# Pairing with a strand of a universal stress protein domain

The edge of a β-strand poses a double problem for a binding partner. Its backbone amides and carbonyls need hydrogen bonds in the right register, while the nonpolar side chains around it need a complementary surface to replace water. Here such a site, made of a strand with neighboring helices and loops, belonged to a UspA domain-containing protein from the TACK group of archaea, and the partner was a 63-residue minibinder. All structures and binding outcomes below were predicted by computation, and none was measured.

Target sequence: MEVSIRSILIPIGLKTSLSPLEFLDYLIPDKSGVEVTLMTVITLPSVTSLEQNEIEELDIVKESNKKLDESAEILSRMGFKVRKKILYSRDVAEAIIEESIQNPYDLIILIKRRKVPKFIGRSISKSVLPRIFKPILVLTME

Starting binder sequence: DNKKKTYVLLLFRGKSLLLIIDEDKNVLQIVRDGDKISIKKFKLEKKKTIFDYMLEFIKEASQ

Predicted starting complex, target first:
Amino acid sequence: MEVSIRSILIPIGLKTSLSPLEFLDYLIPDKSGVEVTLMTVITLPSVTSLEQNEIEELDIVKESNKKLDESAEILSRMGFKVRKKILYSRDVAEAIIEESIQNPYDLIILIKRRKVPKFIGRSISKSVLPRIFKPILVLTME
Amino acid sequence: DNKKKTYVLLLFRGKSLLLIIDEDKNVLQIVRDGDKISIKKFKLEKKKTIFDYMLEFIKEASQ
């Protein structure tokens, strides 16, 4: 049985450090046929309903788009084929889980600021790890 | 603490692979499969990349 990684999901938030993306260049040297989907999950204010054009003018949406564009530029310069995706949800973990089920990703990369969980048992979230049945790479750097 | 280390944690099917890699390419590999823990120390060779170790882990965990 041959294992290949061709479709990668990377959730990117406003506070996600982008420096670990440079390590991805080292980690996956052959980028031919590899597509990275950068996904941002935005939690909208719990005020009145908004029209789509009003949502796109929110500062958090504009800032998230800028972060996503920066991330995409970094990966594109390394040679990755990059897709950008924005989802709106109040539960970021659920959004990641649902995305992983509904799309044919081979690998999910989670970027964290902490160097190592307190041993392997300290996870990103108890609600995420047991519910994703695709390989999860946790990438942390200072 | 005067060393920079890279941490690679790969999780699949209830198993985990942790690679702790220093600037000299010394690797501490920890594999967990339930209550079984395997620890190995080695130096990263030029012809076998971290990606290769990740693919091997995924393949073994798929079986």
């Amino acid at each position: 049985m041959e294992v290949s990684i061709r479709s990668i999901l990377i959730p990117i938030g406003l506070k996600t450090s982008l420096s670990p993306l440079e390590f991805l260049d080292y980690l996956i040297p052959d980028k031919s046929g590899v597509e990275v989907t950068l996904m941002t999950v935005i939690t909208l204010p719990s005020v009145t309903s908004l029209e789509q054009n009003e949502i796109e003018e929110l500062d958090i949406v504009k800032e998230s788009n800028k972060k996503l564009d920066e991330s995409a530029e970094i990966l594109s310069r390394m040679g990755f084929k990059v897709r950008k995706k924005i989802l709106y949800s109040r539960d970021v973990a659920e959004a990641i889980i649902e995305e992983s089920i509904q799309n044919p990703y081979d690998l999910i990369i989670l970027i964290k600021r902490r160097k190592v969980p307190k041993f392997i048992g300290r996870s990103i979230s108890k609600s995420v790890l047991p519910r994703i049945f695709k390989p999860i790479l946790v990438l942390t750097m200072e | 603490d005067n060393k920079k280390k890279t941490y690679v944690l790969l999780l699949f099917r209830g198993k985990s692979l942790l690679l702790i890699i220093d600037e000299d390419k010394n690797v501490l590999q920890i594999v967990r499969d339930g209550d079984k823990i395997s620890i190995k120390k080695f130096k990263l060779e030029k012809k076998k990349t971290i990606f290769d170790y990740m693919l091997e882990f995924i393949k073994e965990a798929s079986q």

In the starting model, the binder's first strand paired with the target's Ile136 and Val138, and its helix lay across the target's Val3, Ile5, Phe23, Tyr26, Leu27 and Ile28. Each mutant was built on the baseline, the best design so far, and compared with it. Mutated positions always belong to the binder.

## The paired strand and its surroundings

The first mutant combined Leu9 to Asn with Leu55 to Lys, and predicted affinity rose. Asn9 kept the backbone hydrogen bond to target Val138 but gave up leucine's packing against it. On the helix, Lys55 rested on target Val3, whereas leucine had met Ile5. Both sites may be exposed enough to suit polar groups, though neither mutation was tested alone. This mutant became the baseline.

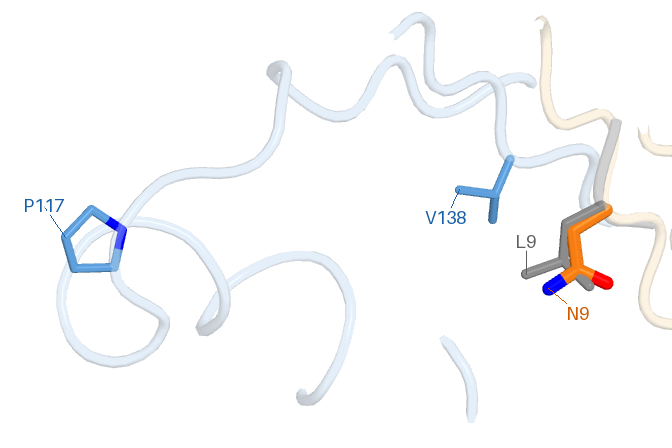
Leu9 to Asn near target Pro117 and Val138, with the old side chain gray, the new one orange and target residues blue. Dashes in these pictures mark polar contacts in a single prediction; the text goes by what most predictions agree on, which may be fewer bonds.

Lys4 to Glu with Phe12 to Leu was disfavored by the calculation. Lys4, in a loop, had only grazed target Glu142, and glutamate made no lasting contact. Leu12 still met target Lys134 and Pro135, perhaps covering them less fully than the ring had. Both mutations were dropped.

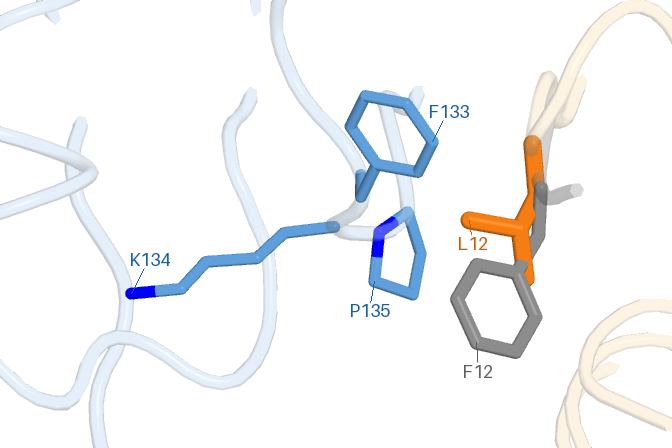
Phe12 to Leu beside target Phe133, Lys134 and Pro135.

With Asn9 to Glu and Ile50 to Ser, predicted affinity fell steeply, and the baseline stood. Glu9 preserved the backbone bond to target Val138. Ile50 had nestled against target Phe23, Tyr26 and Leu27, which the small, polar serine scarcely reached. Lost hydrophobic burial is a plausible cause, but the new charge may also have contributed.

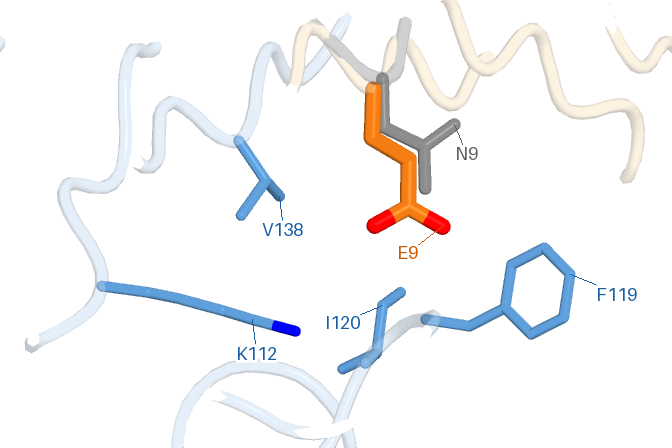
Asn9 to Glu among target Lys112, Phe119, Ile120 and Val138.

## The first strand at Pro135 and Leu137

Leu10 to Tyr, made alone, was expected to give a much weaker binder and was discarded. Leucine had sat against target Pro135 and Leu137; with tyrosine, no reliable complex was predicted. The site probably could not accommodate a larger, rigid side chain ending in a hydroxyl.

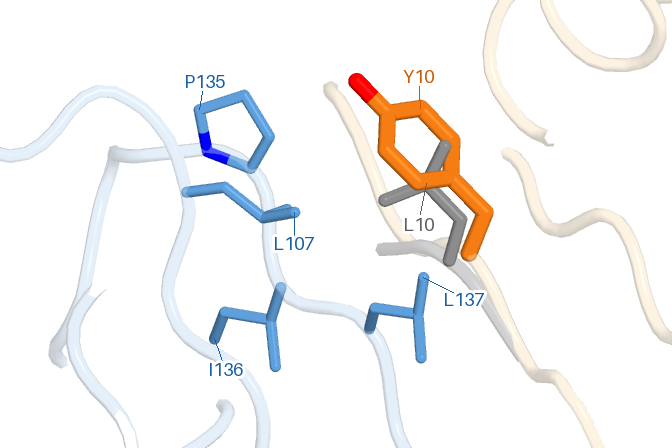
Leu10 to Tyr with target Leu107, Pro135, Ile136 and Leu137.

Phe12 to Asn was strongly disfavored by the calculation and set aside. Phenylalanine had covered target Lys134 and Pro135, while asparagine reached only the proline. A short amide is presumably a poor substitute for a broad nonpolar surface against a proline ring.

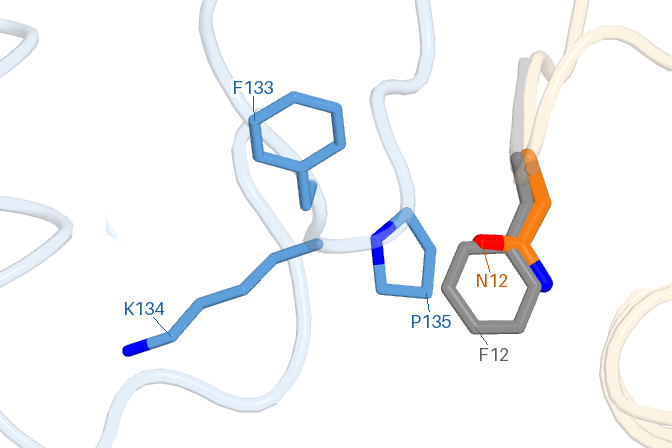
Phe12 to Asn next to target Phe133, Lys134 and Pro135.

The mutant carrying Leu10 to Phe and Leu11 to Val suffered a large fall in predicted affinity and was not kept. Phe10 retained target Leu137 but lost Pro135. Val11, like leucine, touched target Leu129 and hydrogen-bonded to the Ile136 backbone. The lost contact suggests that hydrophobicity alone was insufficient at position 10, although the shorter valine could share responsibility.

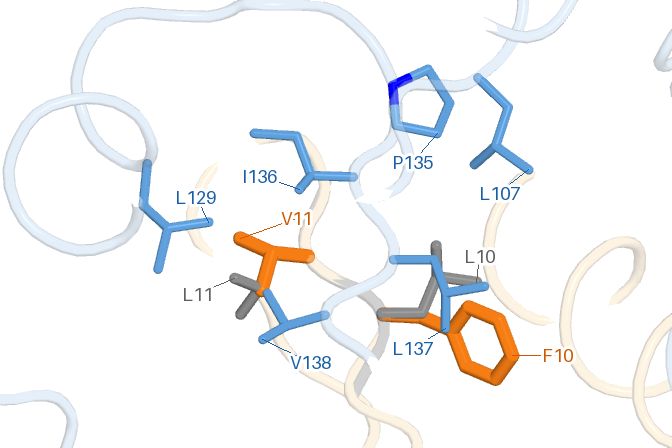
Leu11 to Val and Leu10 to Phe with target Leu107, Leu129, Pro135, Ile136, Leu137 and Val138.

Lys5 to Phe and Phe12 to Met left predicted affinity about level, so the baseline stayed. Position 5 lost its backbone hydrogen bond to target Glu142. Met12 held target Pro135 without Lys134, and binder Arg13 gained a contact with target Phe133. That gain may have offset the losses, and a long nonpolar chain seemed an adequate stand-in for the ring.

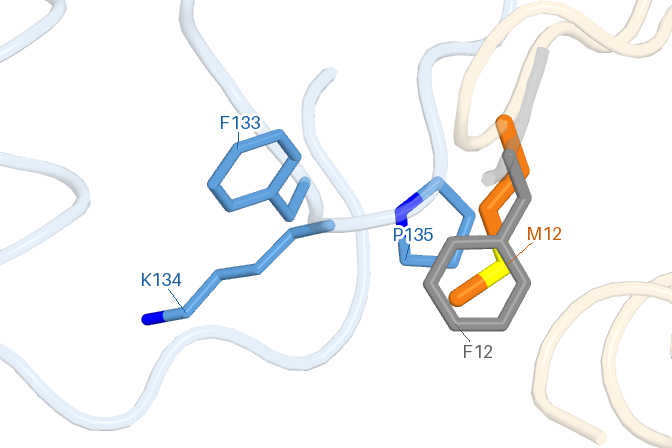
Phe12 to Met alongside target Phe133, Lys134 and Pro135.

## The nonpolar face of helix and strand

Phe51 to Val with Ile58 to Val gave a weaker binder in the prediction and was abandoned. Phe51 had leaned on target Ile5 and Ile28, whereas valine only brushed Ile5 and Leu27. Val58 kept target Val3 and Pro135, but binder Met54 lost target Leu137. Two smaller side chains may have left the interface underfilled, and valine is also a poor helix former.

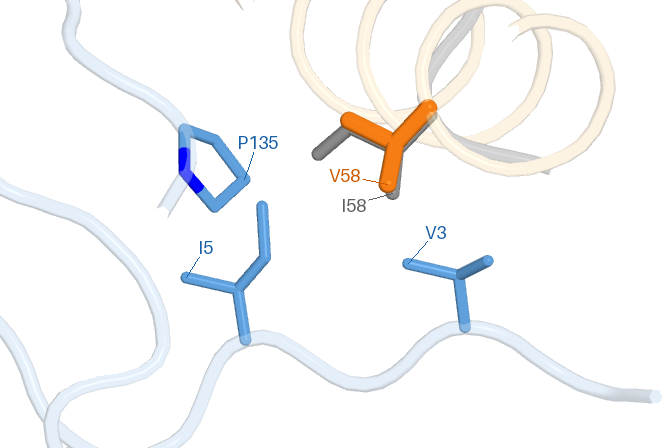
Ile58 to Val near target Val3, Ile5 and Pro135.

After Val8 to Ala and Phe12 to Ala, predicted affinity dropped sharply, and neither was retained. Val8 had touched target Phe23 and Leu137, and Phe12 had touched Lys134 and Pro135. Neither alanine made a steady contact, and the binder adopted a different pose, suggesting that these side chains had helped hold the strand in place.

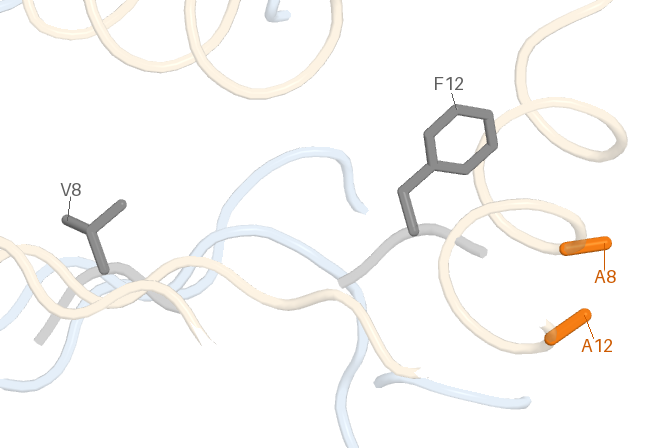
Val8 to Ala and Phe12 to Ala, with the old binder laid onto the new pose and no target residue close enough to draw.

The calculation heavily disfavored the pairing of Leu10 to Glu with Ile50 to Tyr, which went no further. No trustworthy pose emerged to replace the packing of Leu10 on target Pro135 and Leu137, or of Ile50 on Phe23, Tyr26 and Leu27. A carboxylate in a nonpolar site or crowding by tyrosine could each account for this.

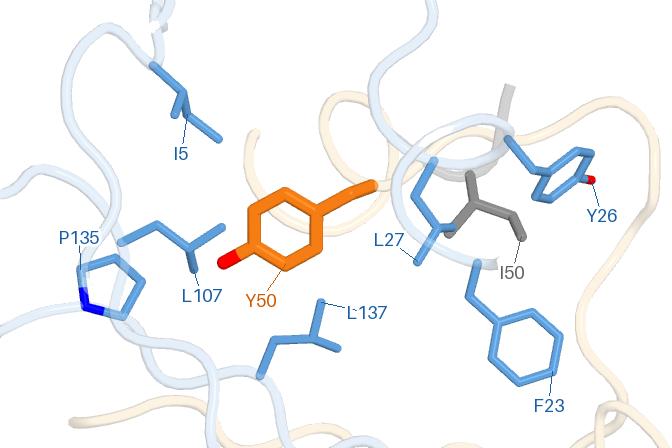
Ile50 to Tyr with target Ile5, Phe23, Tyr26, Leu27, Leu107, Pro135 and Leu137.

Phe12 to Tyr made little difference to predicted affinity and was not adopted. The new ring lay on target Lys134 and Pro135 as before, though binder Met54 lost target Leu137. The added hydroxyl could probably remain in water.

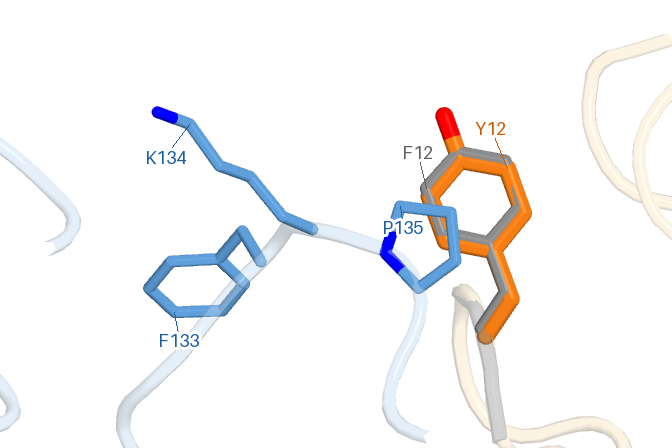
Phe12 to Tyr by target Phe133, Lys134 and Pro135.

Leu10 to Asn plus Phe51 to Tyr was expected to bind far more weakly, leaving the baseline in place. The complex could not be modelled with confidence. Both mutations brought polar groups to nonpolar sites, one at target Pro135 and Leu137 and the other at Ile5 and Ile28, so their effects could not be separated.

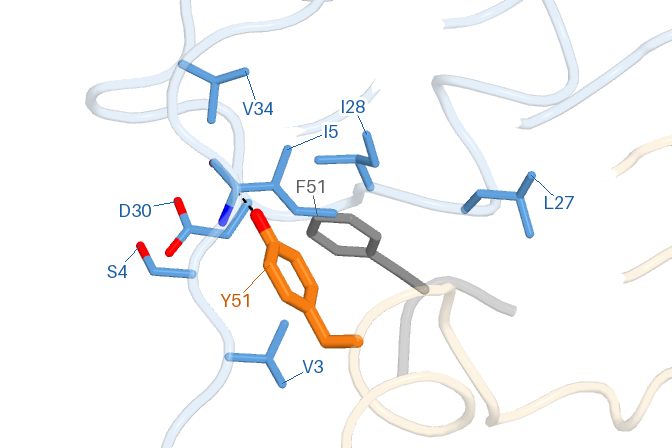
Phe51 to Tyr amid target Val3, Ser4, Ile5, Leu27, Ile28, Asp30 and Val34.

## The N-terminal loop, the strand and the helix beside it

Lys4 to Glu, now alone, was neither favored nor disfavored by the calculation, and the baseline kept lysine. The faint contact with target Glu142 vanished, while binder Phe12 gained target Phe133 and binder Met54 lost target Leu137. This neutrality pointed to Phe12 to Leu as the likely liability in the second mutant.

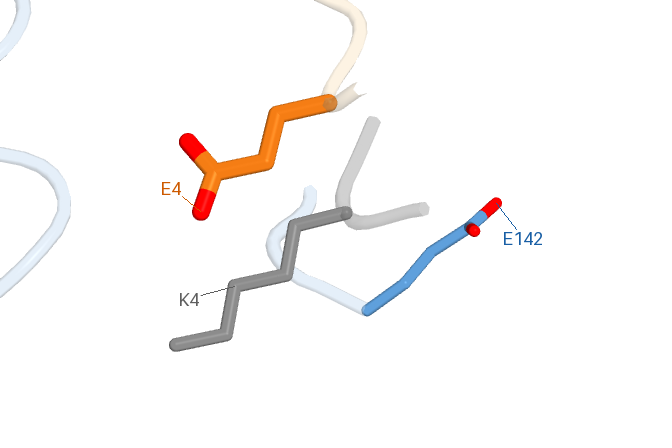
Lys4 to Glu near target Glu142.

Leu10 to Ala together with Lys55 to Met lowered predicted affinity greatly, and both were rejected. Leu10 had met target Pro135 and Leu137, and Lys55 had met Val3, but the mutant had no dependable pose. Alanine may have left a cavity; methionine's share was unknown.

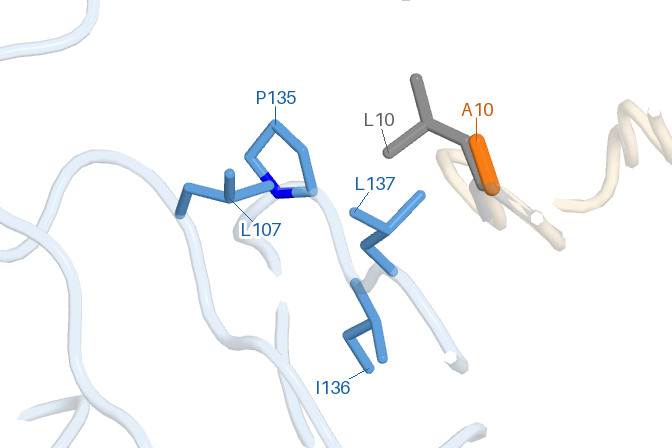
Leu10 to Ala with target Leu107, Pro135, Ile136 and Leu137.

Val8 to Leu was favored by the calculation. Leucine kept target Phe23 and Leu137 and also reached Leu139, apparently filling nonpolar space that valine had left open. Elsewhere, binder Tyr7 gained target Arg114, and binder Ile50 lost target Tyr26. This mutant became the baseline.

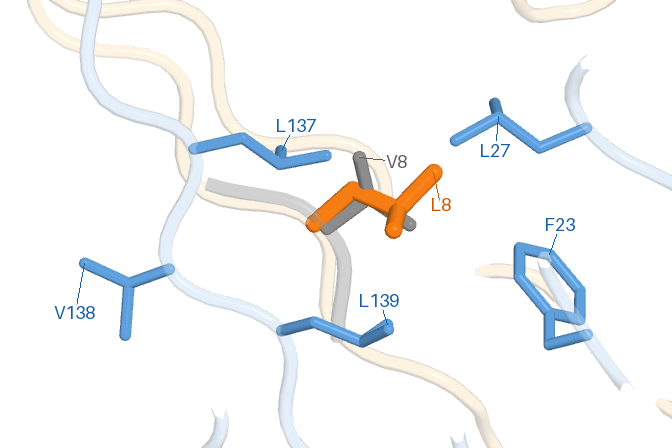
Val8 to Leu among target Phe23, Leu27, Leu137, Val138 and Leu139.

Lys3 to Pro with Leu8 to Ile produced a much weaker predicted binder and was not carried forward. Pro3, like lysine, just skimmed target Glu142. Ile8 held only target Phe23, losing Leu137 and Leu139. Binder Lys5 lost its backbone bond to target Glu142, and binder Tyr7 and Lys25 lost target Arg114 and Tyr26, respectively. New contacts from binder Phe12 to target Phe133 and from Ile50 to Tyr26 did not compensate. Isoleucine branches nearer the backbone and probably fitted less well, though proline may also have disturbed the strand's start.

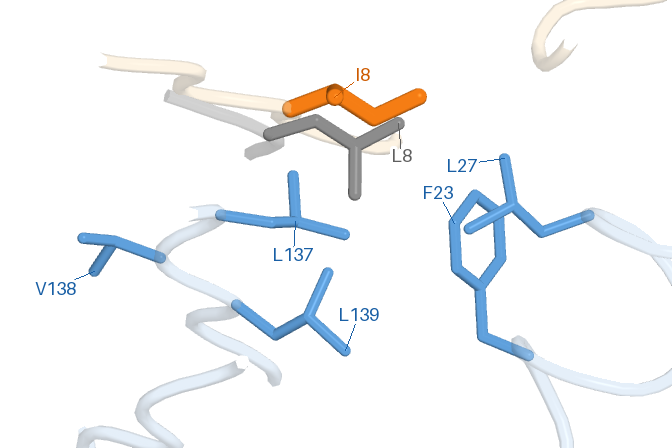
Leu8 to Ile among target Phe23, Leu27, Leu137, Val138 and Leu139.

## The start of the helix

Ile50 to Leu and Phe51 to Leu raised predicted affinity, and both were kept. Position 50 shifted from target Leu27 to Phe23, which binder Ile21 now touched as well. Leu51 only lightly met target Ile5, Leu27 and Ile28, where phenylalanine had packed against Ile5 and Ile28. Binder Leu44, Thr49 and Met54 lost target Tyr26, Pro29 and Leu137, respectively. The contacts do not readily explain the gain; leucine's preference for helices may have helped.

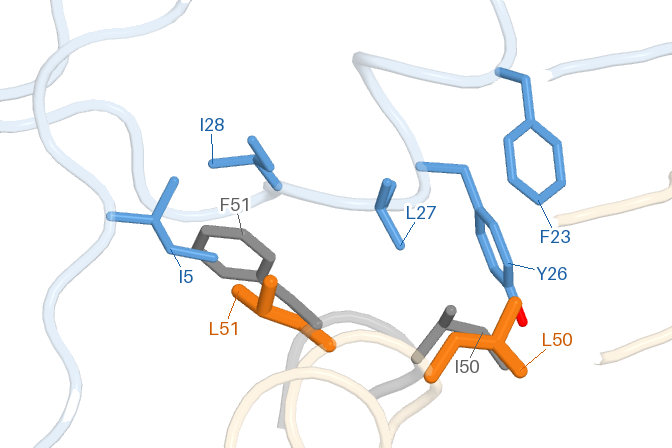
Phe51 to Leu and Ile50 to Leu with target Ile5, Phe23, Tyr26, Leu27 and Ile28.

## The assembled interface

That mutant was the best overall. It carried Leu8, Asn9, Leu50, Leu51 and Lys55, had a confidently modelled interface, and was expected to bind far more strongly than the starting design.

Final binder sequence: DNKKKTYLNLLFRGKSLLLIIDEDKNVLQIVRDGDKISIKKFKLEKKKTLLDYMKEFIKEASQ

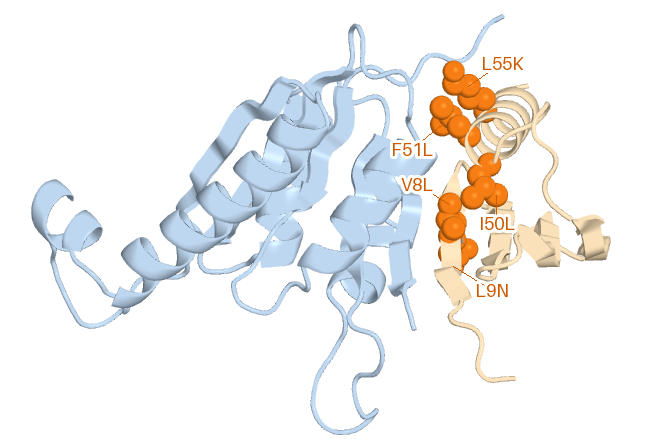
The final complex, with the target pale blue, the binder pale orange and side chains that differ from the start as orange spheres.

## What this target asks of a binder

The predictions favored a strand whose backbone at positions 5, 7, 9 and 11 paired with target Glu142, Thr140, Val138 and Ile136, with well-fitted nonpolar side chains between them. Leucine was preferred at position 8, against target Phe23, Leu27, Leu137 and Leu139. Leucine also suited position 10, against Leu137, where every mutant with a smaller, aromatic, polar or charged replacement fared far worse, although only tyrosine was tested alone. Position 12, over target Lys134 and Pro135, accepted phenylalanine, tyrosine and apparently methionine, while mutants with leucine, asparagine or alanine there lost ground.

On the helix, the calculation favored leucines together at positions 50 and 51, with Met54 on target Leu27 and Ile58 on Val3 and Pro135. Serine or tyrosine at 50, and valine or tyrosine at 51, appeared only in disfavored double mutants and are best treated with caution. Polar residues were accommodated as Asn9 and Lys55, and the charge at position 4 mattered little. Above all, the predictions argued against shrinking the side chains that met the target's nonpolar face to alanine or serine, or bringing polar groups into it.